# Minibinder design review: putative 2'-deoxynucleoside 5'-phosphate N-hydrolase 1

Target, putative 2'-deoxynucleoside 5'-phosphate N-hydrolase 1 from Lactobacillaceae: MKFPMRIYFSGSIRGSEEDVKIYHKLIAALQNYGDVLTEHLGRHLLTAKGQSHFSDKFVHDRDIGWLKSSDLIVADTSIPSLGVGYELAYAEQLQIPAIVLNNPKHKNLSAMIKGSQYFNYHQYHNTSEAIEIINQEVPKYQKQIKR

Starting binder: MPDDPDPDEQWDAIVRGVEELIEQYPNWDAAIADVRERMAAAPSKYERGVHRQALLQLEGYKAADEQ

Structure prediction before any mutation:
């Protein structure tokens, strides 16, 4: 039995509803290549008691746990996010491969990301183009899975 | 009819499934055991996929809660 590739998807939680729909399309494209680990489920999960929010520690530990267990990180950096930047740095320290997808509609992707030679950086201008990049780049990492 | 469900609808189904399991079970291991059984018994690729994603969510929640 072959284990599927585990892909962590990272994106800003501060985007509009339209940005969330873009994330869902990217996640759906990634699902063709393996299991996608992500907090971007569209709607916020509720606990059995109707609470709409996990503690900061819980969120951090969940997302870092997913990231650590992943074969590949795919991050959308189009909307500036400290969380996405943190996760990318974490992935680099762990030597987990990372694809960075950036729509340049925002001016200033940090030099800390763009200037790194570690990330597989790609620009896109619409969702179809981002999906094409996923289909071109993600299969390259399927051959590299050591698990 | 469309071949694939809307990604938003798929994620809504995953969210509802996870919420129901959390409500029904007192601990993560019990919820995980249930979803593993549902995944094994799933009659379609779509339903298996929904349960698979719910399983991934619950495993992450368990790991976070225990750390």
């Amino acid at each position: 039995m072959k284990f599927p590739m585990r892909i962590y998807f990272s994106g800003s939680i501060r985007g509009s509803e339209e940005d969330v729909k873009i994330y869902h399309k990217l996640i759906a494209a990634l699902q063709n290549y393996g299991d996608v680990l992500t907090e971007h489920l569209g709607r916020h999960l509720l606990t059995a008691k109707g609470q709409s929010h996990f503690s900061d520690k819980f969120v951090h530990d969940r997302d870092i746990g997913w990231l650590k267990s992943s074969d590949l990180i795919v991050a959308d950096t189009s909307i500036p996010s400290l969380g996405v930047g943190y996760e990318l740095a974490y992935a680099e320290q762990l030597q987990i491969p990372a694809i960075v997808l950036n729509n340049p509609k925002h001016k200033n992707l940090s030099a800390m990301i763009k200037g790194s030679q570690y990330f597989n950086y790609h620009q896109y201008h619409n969702t179809s183009e981002a999906i094409e990049i996923i289909n071109q780049e993600v299969p390259k990492y399927q051959k590299q899975i050591k698990r | 009819m469309p071949d694939d469900p809307d990604p938003d609808e798929q994620w809504d189904a995953i969210v509802r499934g996870v919420e129901e399991l959390i409500e029904q079970y007192p601990n993560w291991d019990a919820a995980i055991a249930d979803v593993r059984e549902r995944m094994a018994a799933a009659p379609s690729k779509y339903e298996r996929g929904v349960h698979r994603q719910a399983l991934l969510q619950l495993e992450g929640y368990k790991a976070a809660d225990e750390q």

All structures and binding effects here, however plausible, are computed predictions rather than measurements.

## The binder's third helix

Step 1 changes the binder's leucine 56 to phenylalanine and glycine 60 to tyrosine. The variant ranks far lower than the baseline, the best design so far, and has no reliable pose. In the baseline, Leu56 rests on the target's Asp35 and Leu37, while Gly60 grazes its Arg62 and Trp66. Two added rings may crowd this part of the third helix.

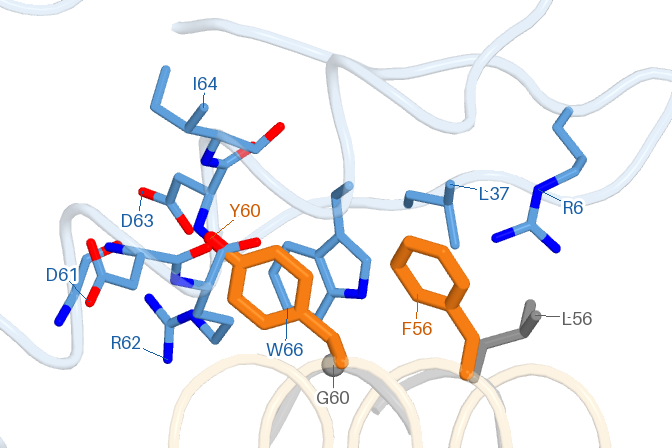
Leucine 56 to phenylalanine and glycine 60 to tyrosine, overlaid on the baseline pose near target Leu37, Arg62 and Trp66, with old side chains gray, new ones orange and target residues blue. The close-ups each come from a single predicted structure, whose polar contacts are dashed; some don't hold up in repeat predictions, and the text doesn't count them.

Step 2, glutamine 53 to valine with alanine 64 to glutamate, is predicted to impair binding severely. Valine cannot make Gln53's hydrogen bond to the backbone of target Val36, and glutamate brings a negative charge toward target Asp61, which Ala64 touches along with Phe58 and Arg62. Either could explain the uncertain placement of the binder.

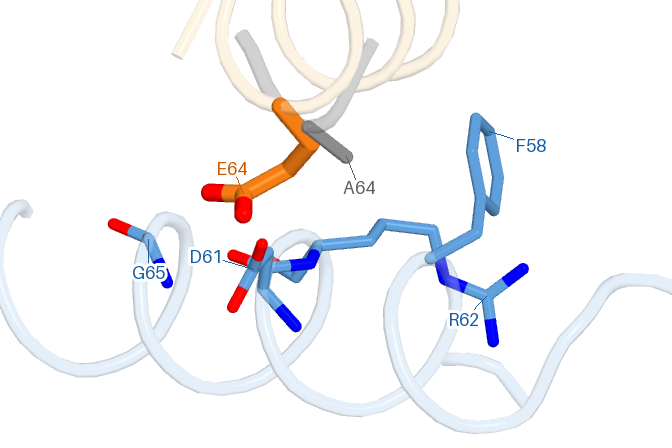
Alanine 64 to glutamate, overlaid on the baseline pose beside target Phe58, Asp61 and Arg62.

Step 3 combines glutamate 23 to asparagine, arginine 52 to alanine and alanine 64 to valine. It is computed to be highly unfavorable, and no dependable complex forms. Glu23 has no steady target contact, so the likelier causes are losing Arg52's salt bridge to target Asp35 with nothing to replace it, or placing branched valine, a poorer helix former, against target Phe58.

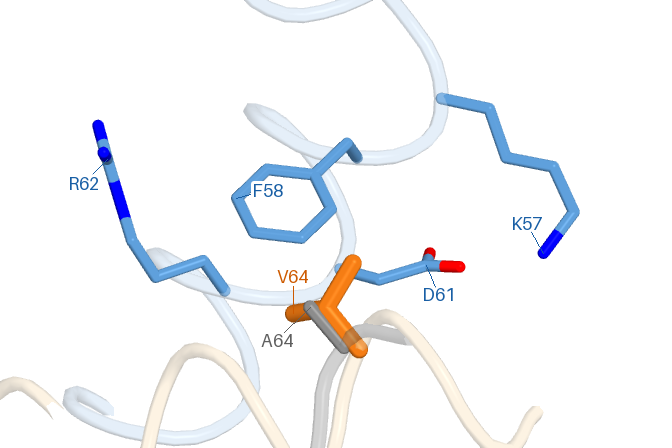
Alanine 64 to valine, overlaid on the baseline pose near target Phe58, Asp61 and Arg62.

Step 4 takes arginine 52 to phenylalanine and glycine 60 to threonine. The pair is predicted to improve binding greatly and becomes the baseline. Phe52 gives up the salt bridge but lies across the target's strand residues Asp35, Val36 and Leu37, while Thr60 packs against the target's Phe54, Phe58 and Arg62. Both plausibly bury more surface, though their shares cannot be separated.

The binder also shifts. Its Arg48 takes over the salt bridge to target Asp35, its Lys45 reaches target Asn32, and its Leu56 trades target Asp35 for Trp66. Binder Trp11 leaves target Ile27, and binder Gln57 loses a hydrogen bond to the backbone of target Thr38.

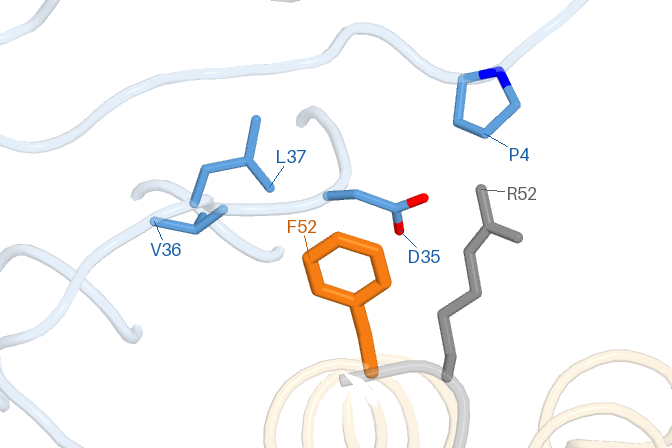
Arginine 52 to phenylalanine, with target Pro4, Asp35, Val36 and Leu37.

## Around the target's Leu37, Phe58 and Trp66

Step 5, leucine 56 to phenylalanine with alanine 64 to lysine, ranks far below the new baseline and yields no trustworthy pose. Leu56 now sits against target Leu37 and Trp66, and Ala64 against target Phe54 and Phe58. A rigid ring may fit the first site poorly, and a long, charged side chain may be ill suited to the second.

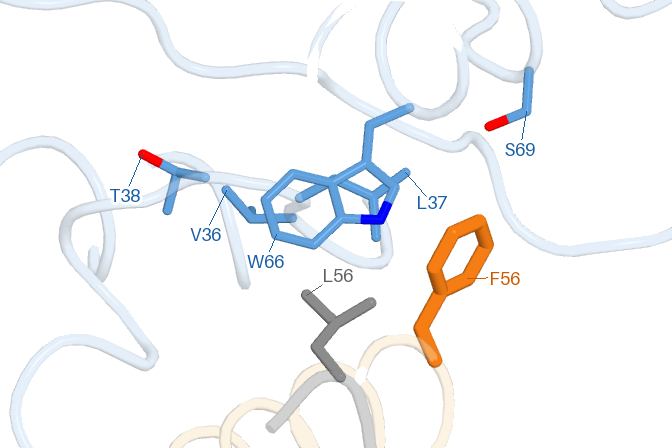
Leucine 56 to phenylalanine, near target Leu37, Thr38 and Trp66.

In step 6, isoleucine 14 goes to leucine, phenylalanine 52 to proline and glutamine 53 to methionine. Predicted binding is badly impaired, with the pose unresolved. Ile14 only brushes target Leu41, but the other positions are well engaged. Proline removes the ring from the target's strand and tends to break helices. Methionine might keep Gln53's packing on target Leu41, but not its bond to target Val36.

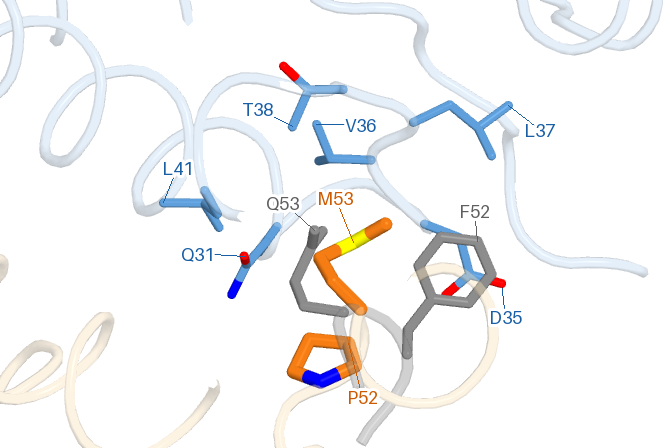
Glutamine 53 to methionine and phenylalanine 52 to proline, overlaid on the baseline pose by target Asp35, Val36, Leu37 and Leu41.

Step 7 pairs leucine 56 to phenylalanine with tyrosine 61 to phenylalanine, and is computed to be strongly unfavorable. The binder finds no secure position. Tyr61 packs against target Leu45 and Leu46, and loses only its hydroxyl. Phe56 has now appeared in three sharply lower-ranked variants, which makes it the likelier cause, though it is never tested alone.

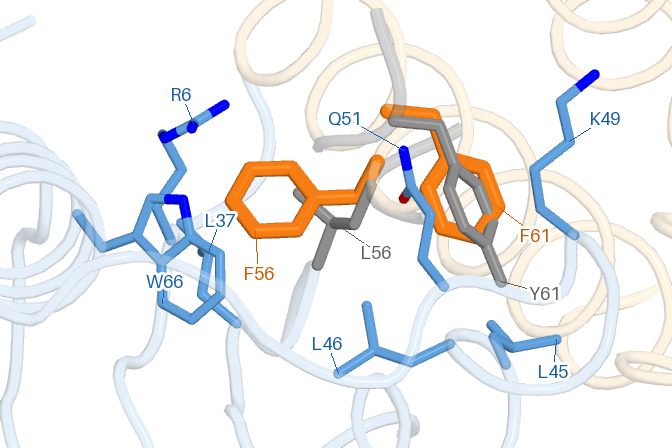
Tyrosine 61 to phenylalanine and leucine 56 to phenylalanine, with target Leu37, Leu45, Leu46 and Trp66.

Step 8 substitutes leucine 56 to glutamine and alanine 63 to threonine. The design ranks much lower, without a credible pose. Glutamine puts a polar amide against the hydrophobic target residues Leu37 and Trp66, and threonine adds a branch where Ala63 meets target Phe58. Together with the phenylalanine variants, this suggests that position 56 needs both leucine's shape and its nonpolar character.

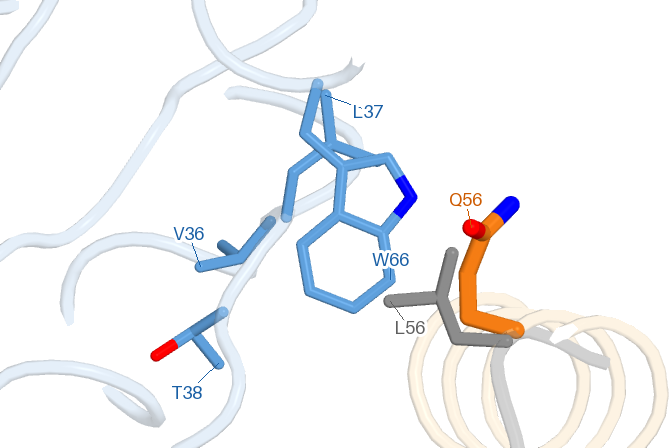
Leucine 56 to glutamine, overlaid on the baseline pose near target Leu37 and Trp66.

Step 9, proline 7 to serine with alanine 64 to lysine, is predicted to impair binding heavily and leaves the docking uncertain. Pro7, in the first helix, lies against the target's His24, Lys25 and Ala28, and serine offers less nonpolar surface there. Lysine again replaces a compact methyl group beside target Phe54 and Phe58, so both ends of the interface may suffer.

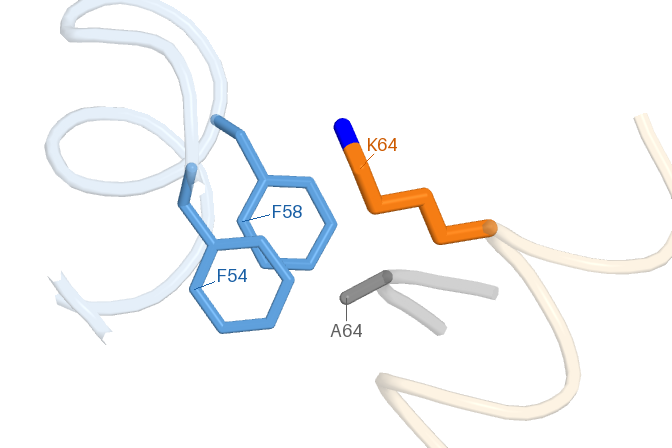
Alanine 64 to lysine, beside target Phe54 and Phe58.

## The first helix and its third-helix neighbors

Step 10 brings proline 7 to histidine, valine 15 to phenylalanine and glutamine 53 to threonine. It ranks far lower, and no convincing complex emerges. The new rings could crowd Pro7's site by target His24 and Val15's site on target Leu45. Threonine is probably too short to reach the backbone of target Val36 as glutamine does.

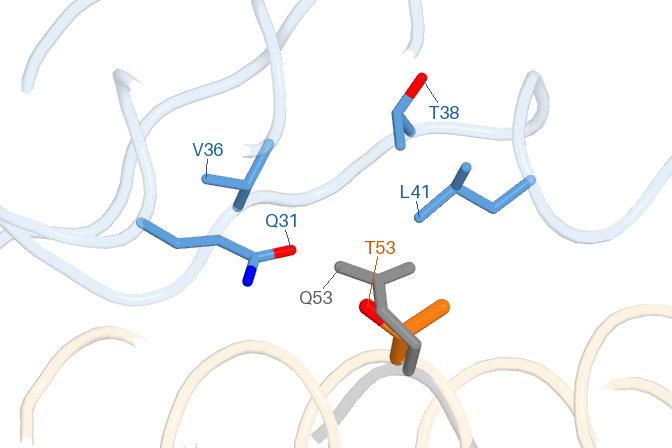
Glutamine 53 to threonine, overlaid on the baseline pose near target Val36, Thr38 and Leu41.

Step 11, isoleucine 14 to leucine with alanine 64 to serine, is computed to be unfavorable. Leu14 still skims target Leu41, and Ser64 still meets target Phe54 and Phe58, so the contacts do not explain the drop. A hydroxyl may simply suit that aromatic patch less well than alanine's methyl.

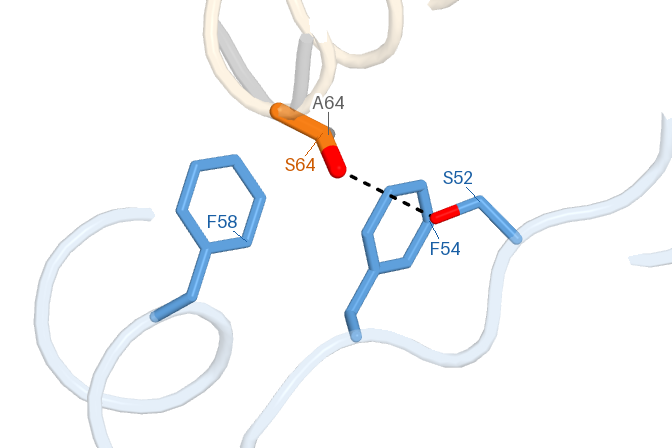
Alanine 64 to serine, with target Ser52, Phe54 and Phe58.

Step 12 changes tryptophan 11 to alanine and glutamate 19 to tryptophan. A large loss of binding is predicted, with no settled pose. Alanine probably cannot reach target His24 and His44, against which Trp11 packs. The new tryptophan adds considerable bulk where Glu19 has only marginal contact with target Lys49.

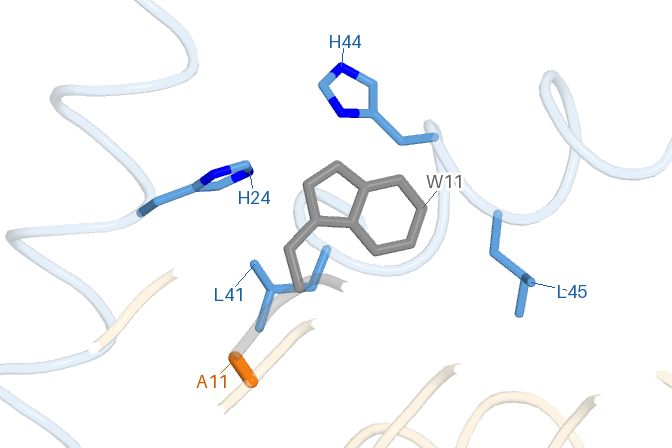
Tryptophan 11 to alanine, overlaid on the baseline pose near target His24, Leu41 and His44.

Step 13, phenylalanine 52 to leucine with tyrosine 61 to valine, ranks far lower and cannot be placed reliably. Both substitutions replace a broad ring with a smaller aliphatic group. Hydrophobicity alone may be insufficient if these side chains must span the target's Asp35 to Leu37 strand and reach its Leu45 and Leu46.

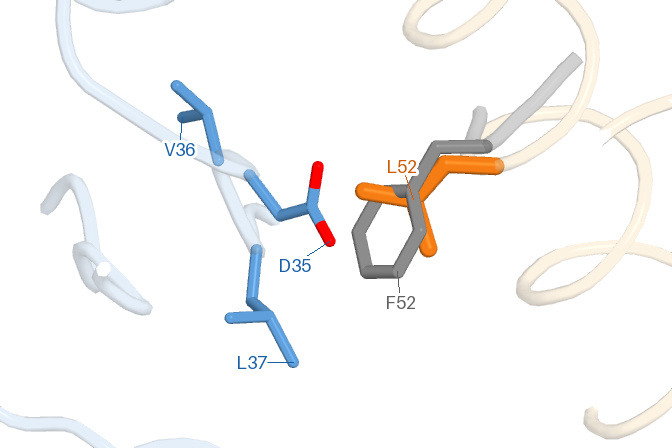
Phenylalanine 52 to leucine, with target Asp35, Val36 and Leu37.

Step 14 makes three substitutions: tryptophan 11 to asparagine, glutamate 23 to arginine and glycine 49 to alanine. They are predicted to improve binding, and all enter the baseline. Asn11 gives up target His44, keeps His24 and adds a hydrogen bond to the backbone of target Gly42, which an alanine side chain could not make. Ala49 turns glycine's faint contact with target Gln31 into packing and may stabilize the helix. Arg23, like Glu23, has no steady target partner.

Elsewhere, binder Ile14 settles onto target Leu41. Binder Gln57 bonds to that residue's backbone while leaving target Gly42 and Leu45, and binder Pro7 loses target Ala28. The gain cannot be assigned to any one substitution.

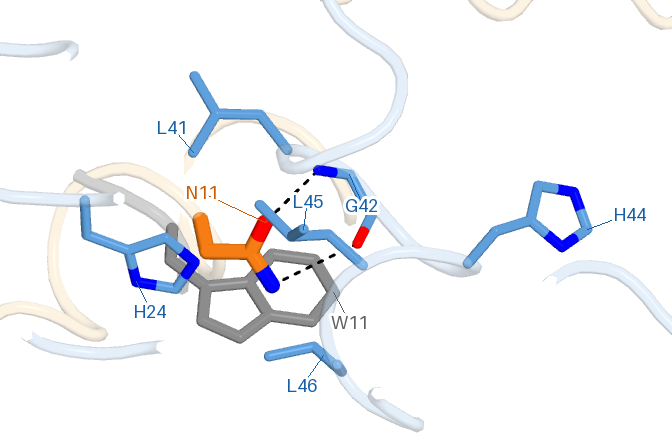
Tryptophan 11 to asparagine, with target His24, Leu41, Gly42 and His44.

## The target's Leu41 to Leu45 stretch and the binder's periphery

Step 15, methionine 39 to valine with glutamine 57 to isoleucine, ranks lower. Position 39, in the second helix, has no lasting target contact with either side chain. Ile57 exchanges the hydrogen bond to the backbone of target Leu41 for packing on target Leu45. The first helix also loosens: binder Gln10 and Asn11 lose their bonds to target Gln31 and Gly42, and binder Ile14 leaves target Leu41. These losses may account for the drop, but either substitution could cause them.

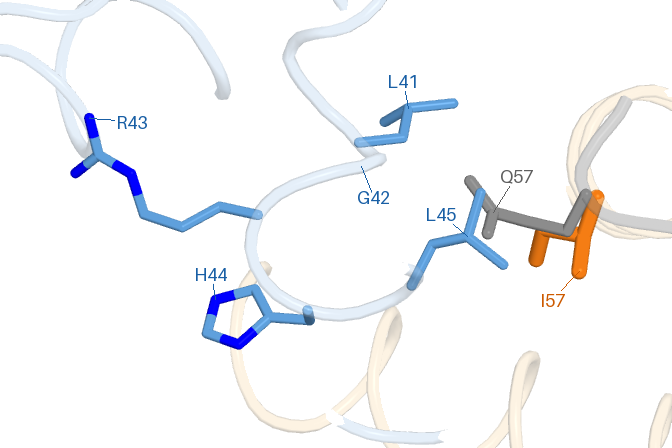
Glutamine 57 to isoleucine, beside target Leu41, Gly42 and Leu45.

Step 16 takes asparagine 27 to aspartate and alanine 30 to serine. It is computed to be about neutral, and the baseline stays. Neither the loop position 27 nor the second-helix position 30 engages the target steadily, before or after. Binder Gln57 regains packing on target Leu45, without evident benefit.

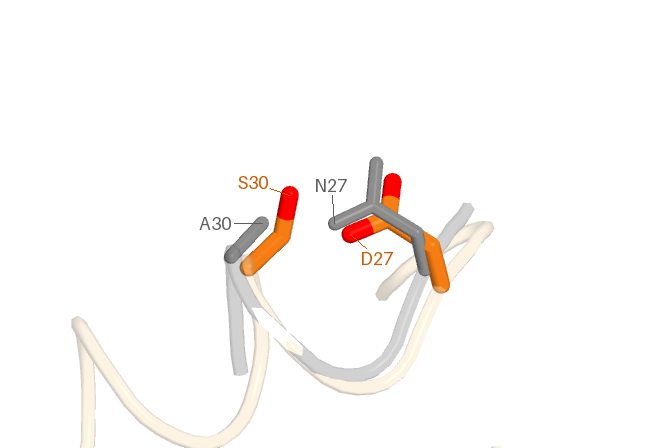
Asparagine 27 to aspartate and alanine 30 to serine, with no target residue near enough to draw.

Step 17 combines aspartate 4 to asparagine, glutamate 19 to aspartate and arginine 48 to phenylalanine. It is predicted to impair binding sharply, and the pose becomes unreliable. Asp4 and Glu19 have no stable target contacts, which points to the loss of Arg48's salt bridge with target Asp35. Unlike in step 4, where another arginine took over, this exchange for phenylalanine may leave the carboxylate unpaired.

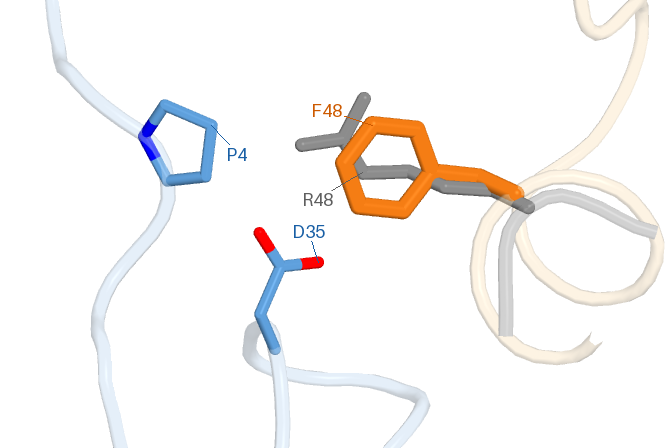
Arginine 48 to phenylalanine, overlaid on the baseline pose by target Pro4 and Asp35.

Step 18, glutamine 24 to lysine with glutamine 57 to isoleucine, is computed to be favorable and becomes the baseline. Position 24 remains without a steady target contact. Ile57 again trades the bond to target Leu41 for nonpolar packing on target Leu45, but this time the first helix keeps its contacts. The contrast with step 15 suggests that Val39 was harmful, that Lys24 helps indirectly, or both. It does not show that Ile57 helps alone.

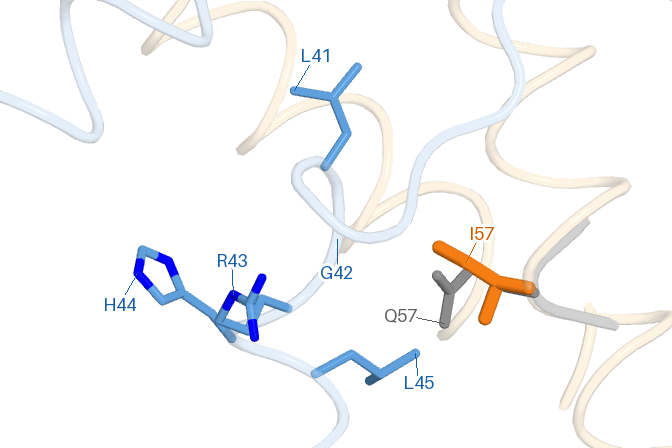
Glutamine 57 to isoleucine, with target Leu41, Gly42, His44 and Leu45.

## The interface as a whole

The best design carries Phe52 and Thr60 from step 4, Asn11, Arg23 and Ala49 from step 14, and Lys24 and Ile57 from step 18. It ranks far higher than the starting binder, and its interface is predicted with confidence.

Final binder: MPDDPDPDEQNDAIVRGVEELIRKYPNWDAAIADVRERMAAAPSKYERAVHFQALLILETYKAADEQ

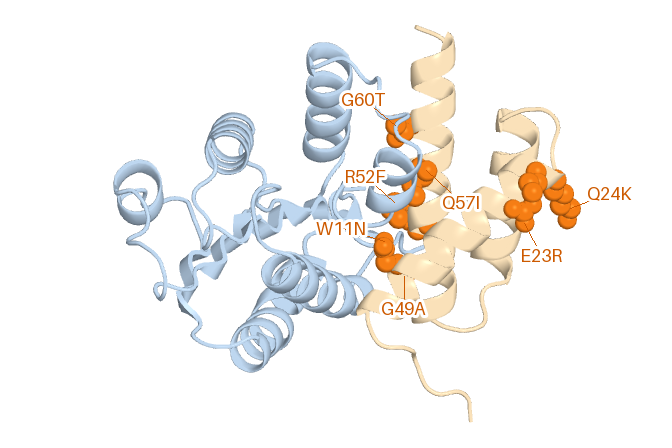
The final complex, with the target pale blue, the binder pale orange and side chains that differ from the start as orange spheres.

The predictions favor a third helix with closely fitted, mostly nonpolar contacts. That means an aromatic ring at binder position 52 over the target's Asp35 to Leu37 strand, and leucine at 56 against target Leu37 and Trp66. Compact binder side chains, Thr60, Ala63 and Ala64, suit target Phe58. Target Leu45 is covered by binder Val15, Val18, Ile57 and Tyr61.

The favored polar anchors are binder Arg48, paired with target Asp35, and binder Gln53, whose backbone partner on the target is Thr38 in the final model. In the first helix, binder Pro7, Asp8 and Asn11 meet target His24, while Gln10 and Asn11 bond to target Gln31 and the Gly42 backbone, respectively.

Because every substitution comes with others, the cautions are inferences. On the binder, the predictions disfavor a ring or an amide at 56, a large ring at 60, larger or polar residues at 64, and replacing Pro7, Phe52, Gln53 or Tyr61. They also argue against leaving target Asp35 without a positively charged partner.